# Side-chain changes in a minibinder against a bacterial four-helix bundle

A tyrosine flanked by an arginine marked the site on the target, a bacterial four-helix bundle protein, where a hydrophobic patch met a charged rim. The 94-residue minibinder faced this site with helices 2, 4 and 5. All complexes were modeled, and all binding outcomes were predicted rather than measured.

Target sequence: MKYEQLEVWQRSFSLSVRIYRLFSESRDFGFKDQICRSGLSVPSNIAEGMERESDREKARFLSIAKGSIGELKTQIMIAEEIQYISSNESSVLASECEQISKMLGSFIKTLRKKY

Starting binder: SDEILELVESNKELKNLFGFIFEQMGGNEELLREALDIIAEFKDRNPDASDDEIFKAAFAFAVQYHAARRVRGIKDNKEAFRYAARKFRRRFLQ

Backbone model:
Amino acid sequence: MKYEQLEVWQRSFSLSVRIYRLFSESRDFGFKDQICRSGLSVPSNIAEGMERESDREKARFLSIAKGSIGELKTQIMIAEEIQYISSNESSVLASECEQISKMLGSFIKTLRKKY
Amino acid sequence: SDEILELVESNKELKNLFGFIFEQMGGNEELLREALDIIAEFKDRNPDASDDEIFKAAFAFAVQYHAARRVRGIKDNKEAFRYAARKFRRRFLQ
């Protein structure tokens, strides 16, 4: 199955795009670089995991993606605190992170049952 | 092609994205030119593609390059580029 057809990948890709667009004009180059890299890491680890043959390896990469989504959520909360984004923007983005995290957790649980 | 260069220079969002991709590739101008060529091929195959669709295709390349460098651990920028280009072609040009 191609990972591009997975809802969790599609949503993480869209979230990554949204993060990039939100910070593309930022003059805080260090923060922009870090949060955009975290955004990229989520769909990247999902894609790499789904290319693996072993369910154990799939689960490992999805677990890394889940860690990356937690990192991204933290960076979003920091961005709100230092007023780079509004509380409304932060709430929407953090909610999406939480939903992606739950989808990853469920997927990992399913993969672990198979081995 | 000159057409993709003109689009990128006239579209601030695309210009910024290719700047971001350039930095991710270690500031390698040859690889930037090759990335532009790949997106030009996407545009040729999809002449009705919107600027947003072109942006998302270029962003999908950035995701694949990040996977090559940071997830697979490919240290060589040219090798990482070839990995990303192969994945991009499979998704968008096949």

Each mutant carried one or more swaps in the binder and was compared with the parent sequence, meaning the best design up to that point.

## Helix 4 and the polar rim

Q64E raised computed binding and was carried forward. Glutamate kept the hydrogen bond that glutamine had made from helix 4 to target Y3. A charged acceptor may have suited the tyrosine hydroxyl better.

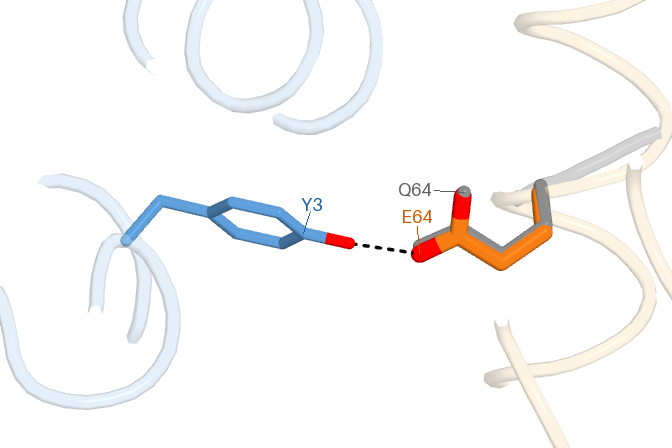
Q64E beside target Y3, with the old side chain gray, the new one orange and the target residue blue. Each close-up shows one of several predicted models, with close polar atoms joined by dashes; only those that persist from model to model count as bonds in the text.

A67Y+R70W+R90H scored below the parent sequence. Tyrosine added a hydrogen bond to target E48 and tryptophan lay against target R37, but histidine lost the salt bridge to target E51. Binder Y83 also lost its bond to target E48, and these losses may have outweighed the gains.

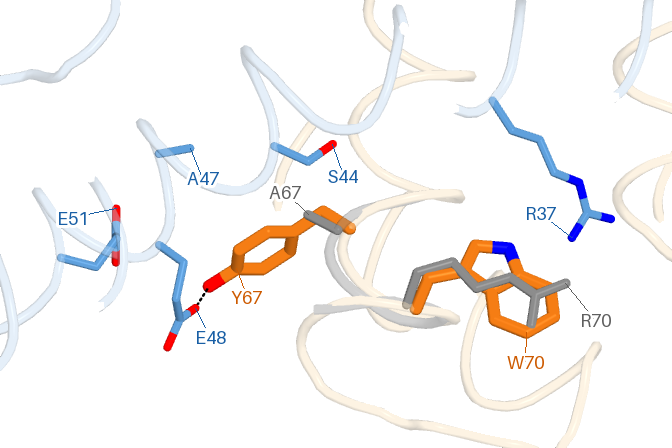
A67Y+R70W with target R37, S44, E48 and E51.

K12P+Y83R was predicted to impair binding. Arginine turned a hydrogen bond to target E48 into a salt bridge, while proline removed the bridge to target E25. Lacking a backbone amide hydrogen, proline may also have disturbed helix 2.

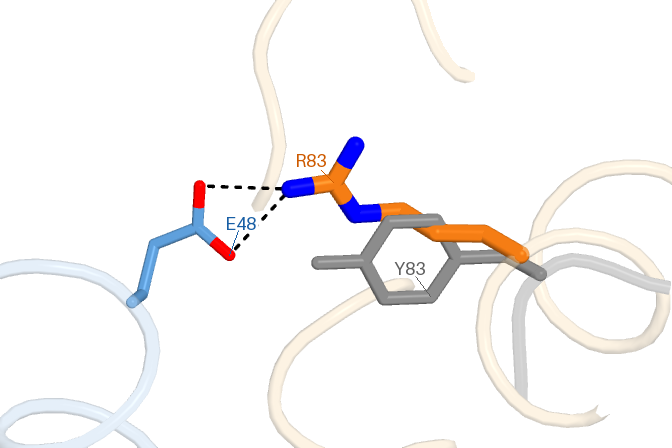
Y83R beside target E48.

D52N+Y83M left computed binding about level and was not kept. A hydrogen bond replaced the salt bridge to target R21, and methionine gave up the bond to target E48, suggesting that the latter contact was dispensable.

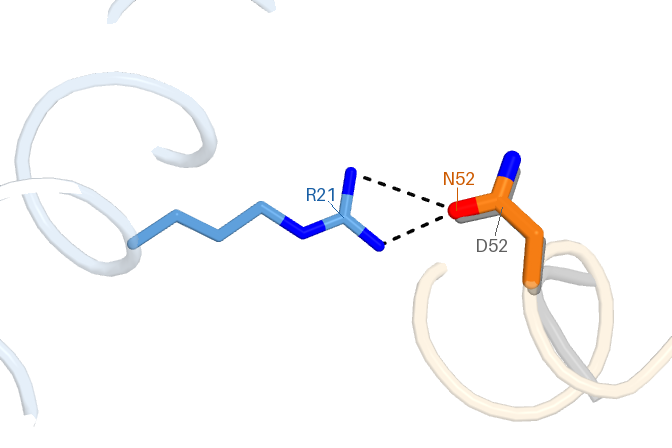
D52N beside target R21.

## The hydrophobic patch and its flanks

With K12H+F59A+H66V, computed binding fell sharply. No reliable complex emerged, so the new contacts were unknown. Binder F59 had covered target F13, S16, V17, Y20 and L40, a surface alanine probably could not fill. The other swaps also replaced the partners of target E25 and L40.

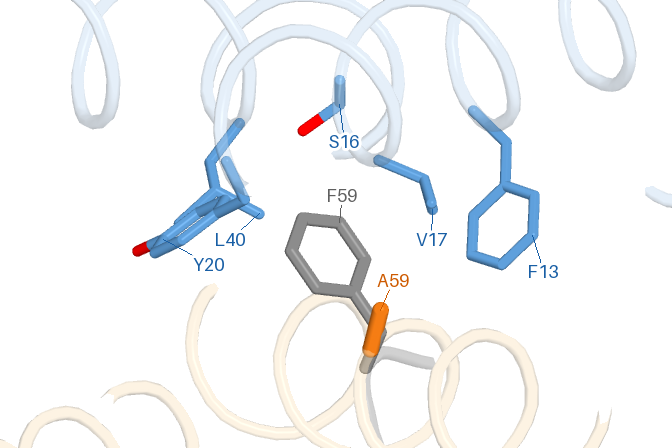
F59A with target F13, S16, V17, Y20 and L40.

E13L+R72S scored far below the parent sequence, and the binder could not be placed with confidence. The original side chains had formed salt bridges to target R21 and E48, respectively. Removing both charges may have loosened two parts of the interface at once.

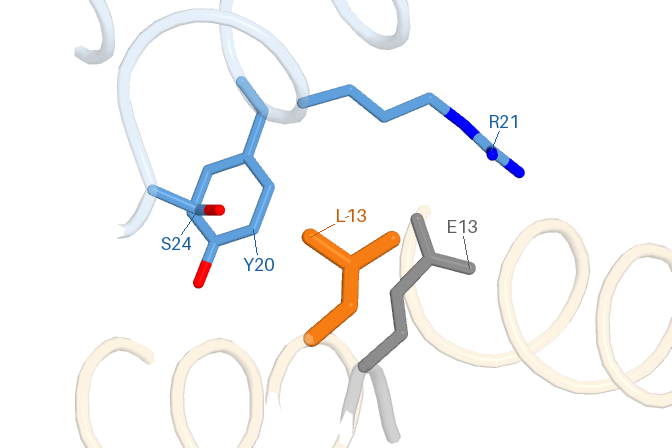
E13L with target Y20, R21 and S24.

The calculation disfavored F20Y+F55Y+R70H. Binder position 20 lost contact with target C36, position 55 lost target Y20, and histidine only grazed target R37. The added hydroxyls may have fitted poorly into closely packed, largely nonpolar surroundings.

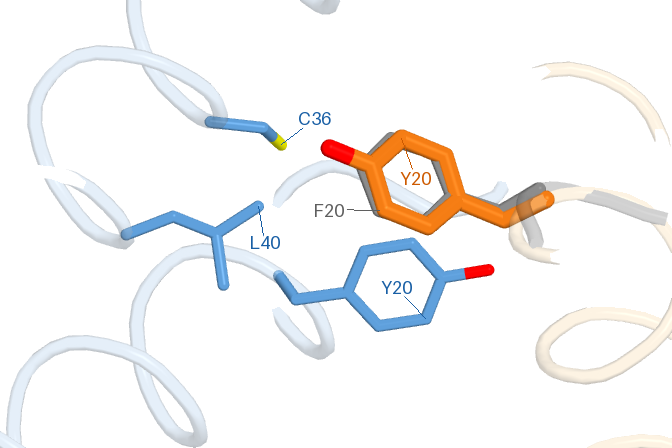
Binder F20Y with target Y20, C36 and L40.

Q24F+F59L was predicted to impair binding greatly. The new phenylalanine settled against target R37 and L40, but leucine retained only target V17 and L40, losing F13, S16 and Y20. Hydrophobicity alone therefore seemed a poor substitute for the broad ring at binder position 59.

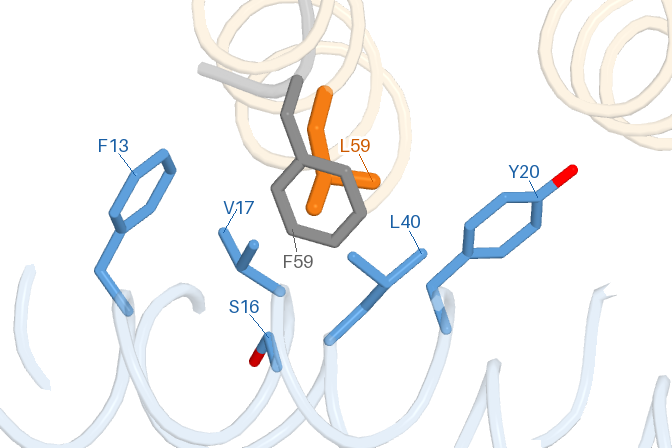
F59L with target F13, S16, V17, Y20 and L40.

F59P+R90H sent computed binding far down and gave no dependable binding geometry. Proline removed the central ring and probably distorted helix 4, while histidine replaced an arginine that had paired with target E51.

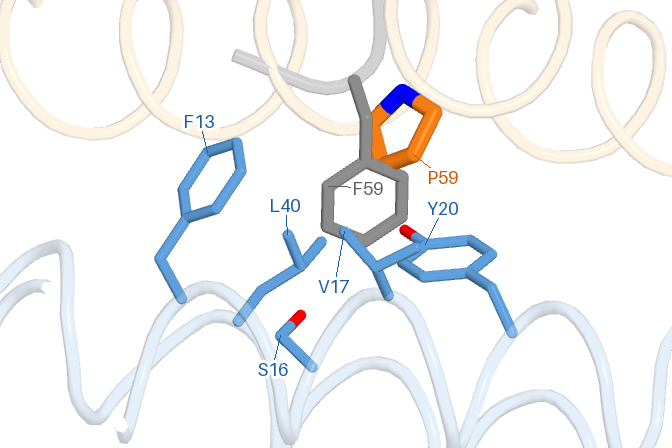
F59P with target F13, S16, V17, Y20 and L40.

A60L scored about the same as the parent sequence and was set aside. Leucine kept contact with target F13 and reached W9. Binder R91 traded target W9 for a salt bridge to target E4, and binder Y83 and R90 lost polar contacts, so gains and losses may have canceled.

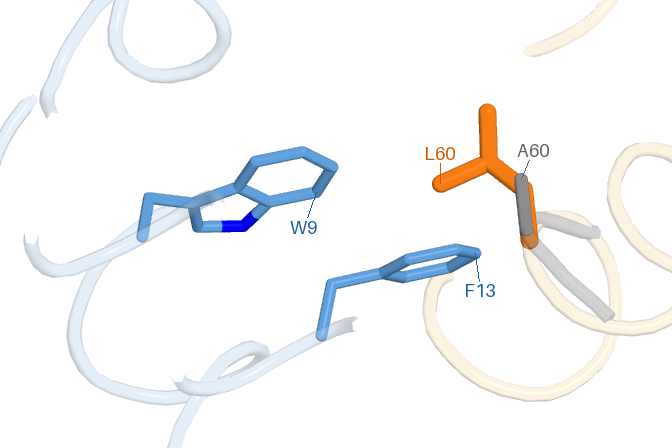
A60L with target W9 and F13.

## Along helices 4 and 5

Computed binding went down with V71Q+R91Y. Glutamine gained a hydrogen bond to target N45 but left S44, while tyrosine exchanged target W9 for K2, Y3 and E51. The added contacts did not explain the decline, although burying a polar amide in place of valine may have been costly.

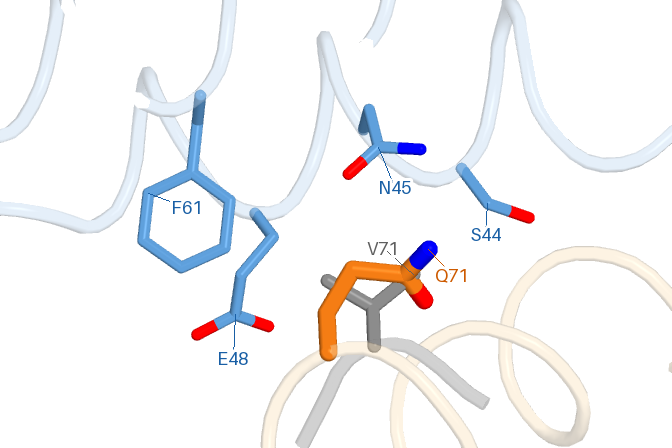
V71Q with target S44, N45, E48 and F61.

D2S+K56L was predicted to improve binding, and both swaps entered the parent sequence. Lysine had held a positive charge near target R21, whereas leucine rested against target V17. Trading repulsion for nonpolar contact was the likely benefit, since binder position 2, in a loop, made no lasting contact before or after. Neither swap was tested alone.

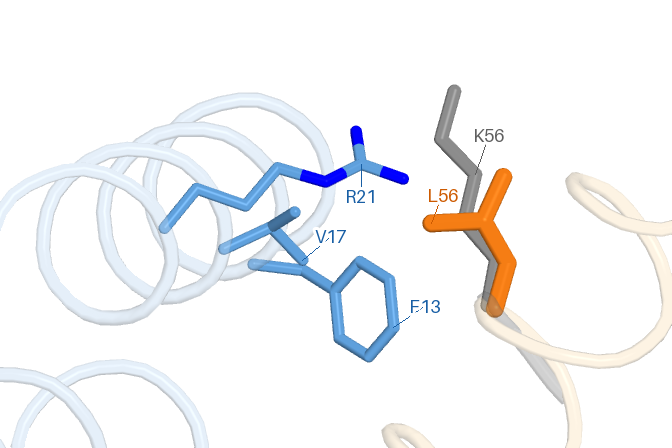
K56L with target F13, V17 and R21.

D52E+A60S+R70N scored above the parent sequence and replaced it. Glutamate preserved the salt bridge to target R21, and serine stayed against target F13. Asparagine removed a positive charge beside target R37, which gained a hydrogen bond with binder Q24. Reduced repulsion may have helped, but tryptophan and histidine at position 70 had appeared in disfavored mutants, so removing that charge did not guarantee a gain.

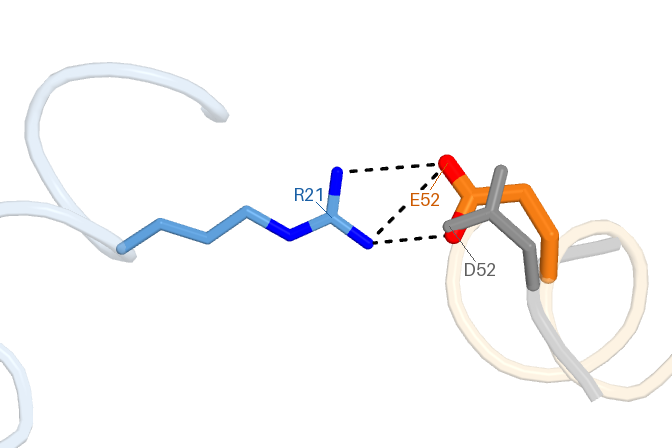
D52E beside target R21.

K87R made little difference to computed binding and was not adopted. Arginine still touched target E51 but lacked lysine's salt bridge, suggesting some latitude at this helix 5 position.

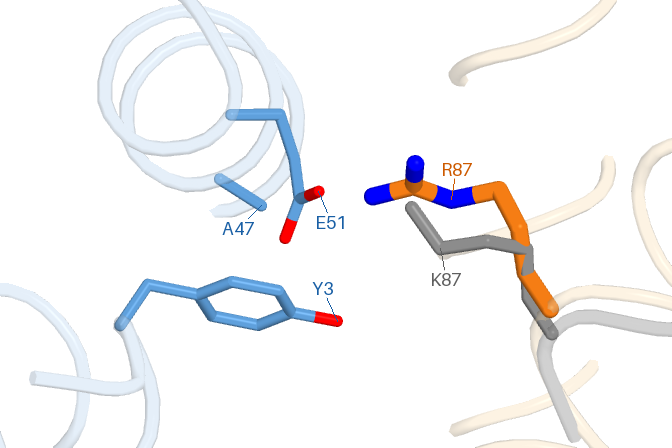
K87R with target Y3, A47 and E51.

## Around target R21 and F13

The calculation strongly disfavored E13D+N16R+F55L. Aspartate kept the salt bridge to target R21, and arginine gained one to target E25 while approaching the positive target K32. Leucine lost the ring's packing against target Y20 and scarcely reached R21. The lost packing and new repulsion could both have contributed.

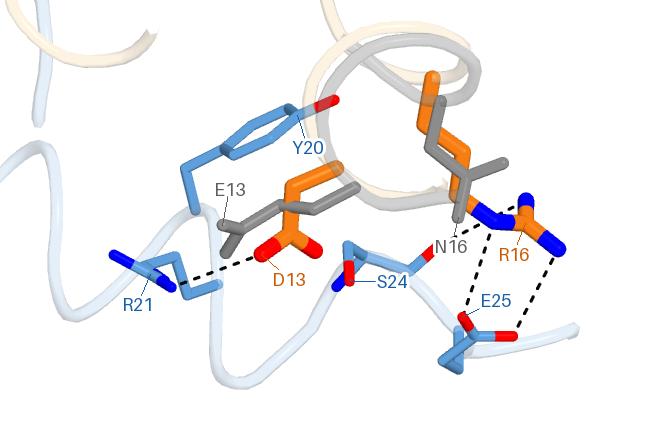
N16R+E13D with target Y20, R21, S24 and E25.

L56H+E64Y lowered computed binding. Histidine lay against target F13 instead of V17, and tyrosine only brushed target Y3 and E4, without the hydrogen bond to Y3. The mutant thus surrendered contacts associated with earlier gains.

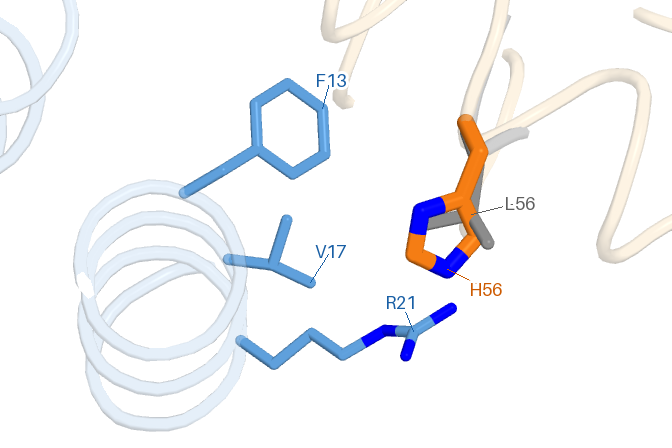
L56H with target F13, V17 and R21.

E52L+S60E scored far below the parent sequence. Leucine could not maintain the salt bridge to target R21, and glutamate placed a charge against the ring of target F13. Either could have been costly, since previous variants had kept binder position 52 polar and position 60 uncharged.

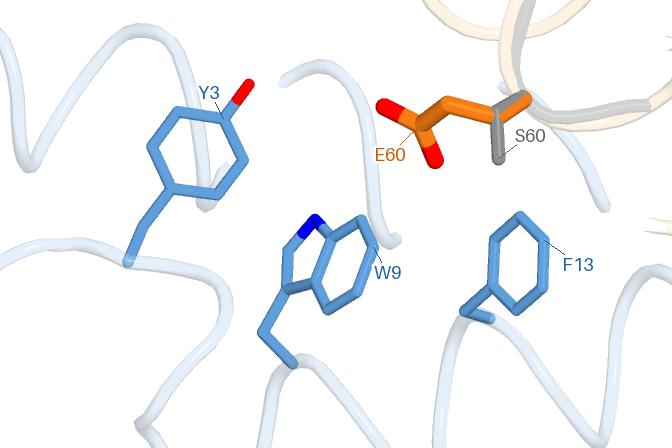
S60E with target Y3, W9 and F13.

## The edge near target E4

F55M+R91W was predicted to impair binding severely. Tryptophan touched target E4 as arginine had, though without a complementary charge. Methionine kept target R21 but lost Y20, a loss shared by tyrosine and leucine at binder position 55 and a plausible common cause.

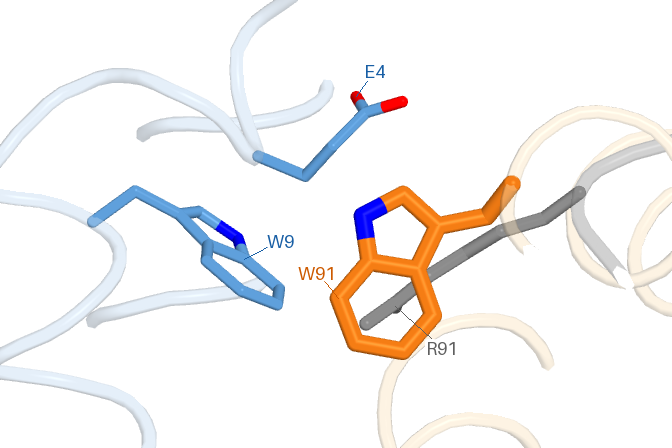
R91W with target E4 and W9.

With E9M+I38L+R91K, computed binding was essentially unchanged, and the parent sequence stood. Binder positions 9 and 38 had no stable contact with the target in either form. Lysine preserved both the positive charge and the contact with target E4.

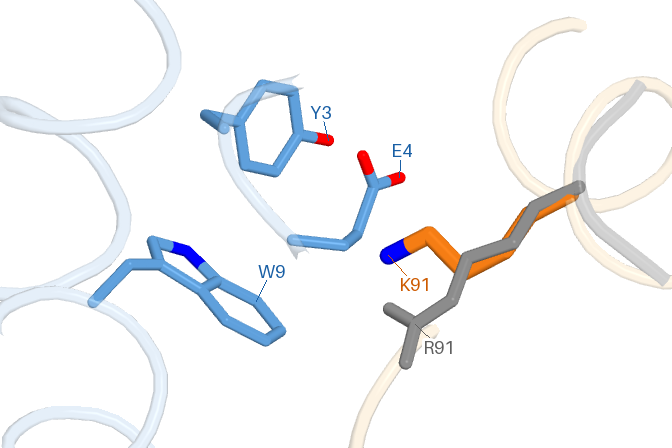
R91K with target Y3, E4 and W9.

## The whole interface

The best design combined D2S+D52E+K56L+A60S+Q64E+R70N. It scored far above the starting binder in predicted binding, and its interface was modeled with confidence.

Final binder: SSEILELVESNKELKNLFGFIFEQMGGNEELLREALDIIAEFKDRNPDASDEEIFLAAFSFAVEYHAARNVRGIKDNKEAFRYAARKFRRRFLQ

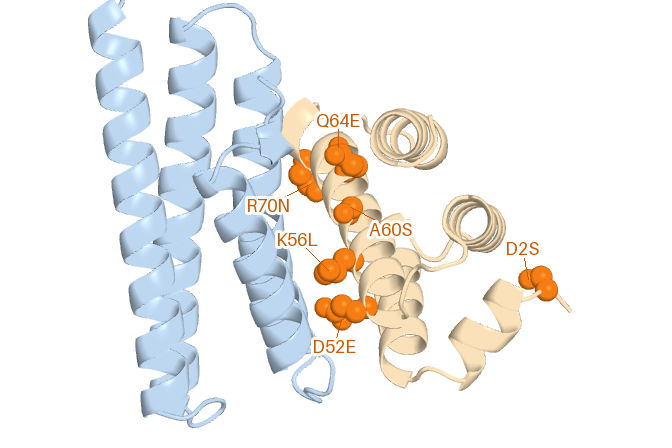
The final complex, with the target pale blue, the binder pale orange and side chains that differ from the start as orange spheres.

The predictions favored a binder that covered target F13, V17, Y20 and L40 with phenylalanines at positions 20, 55 and 59 and leucine at 56. Every mutant replacing binder F55 or F59 was disfavored, although each carried other swaps too.

Around this core, the favored design placed acidic side chains at binder positions 13 and 52 against target R21, glutamate at 64 against target Y3, and a small neutral asparagine at 70 beside target R37. Of these, only E64 had its benefit isolated. Binder K12 and R72 remained paired with target E25 and E48, and binder V71 supplied nonpolar contact with target F61. Binder position 60 tolerated alanine, serine or leucine, and positions 87 and 91 accepted lysine or arginine.

The calculations argued against shrinking or hydroxylating the core rings, putting proline in interface helices, and placing a charge against target F13 or positive side chains beside target R21 and R37. New contacts at the rim did not rescue predicted binding in mutants that gave up aromatic packing at the center.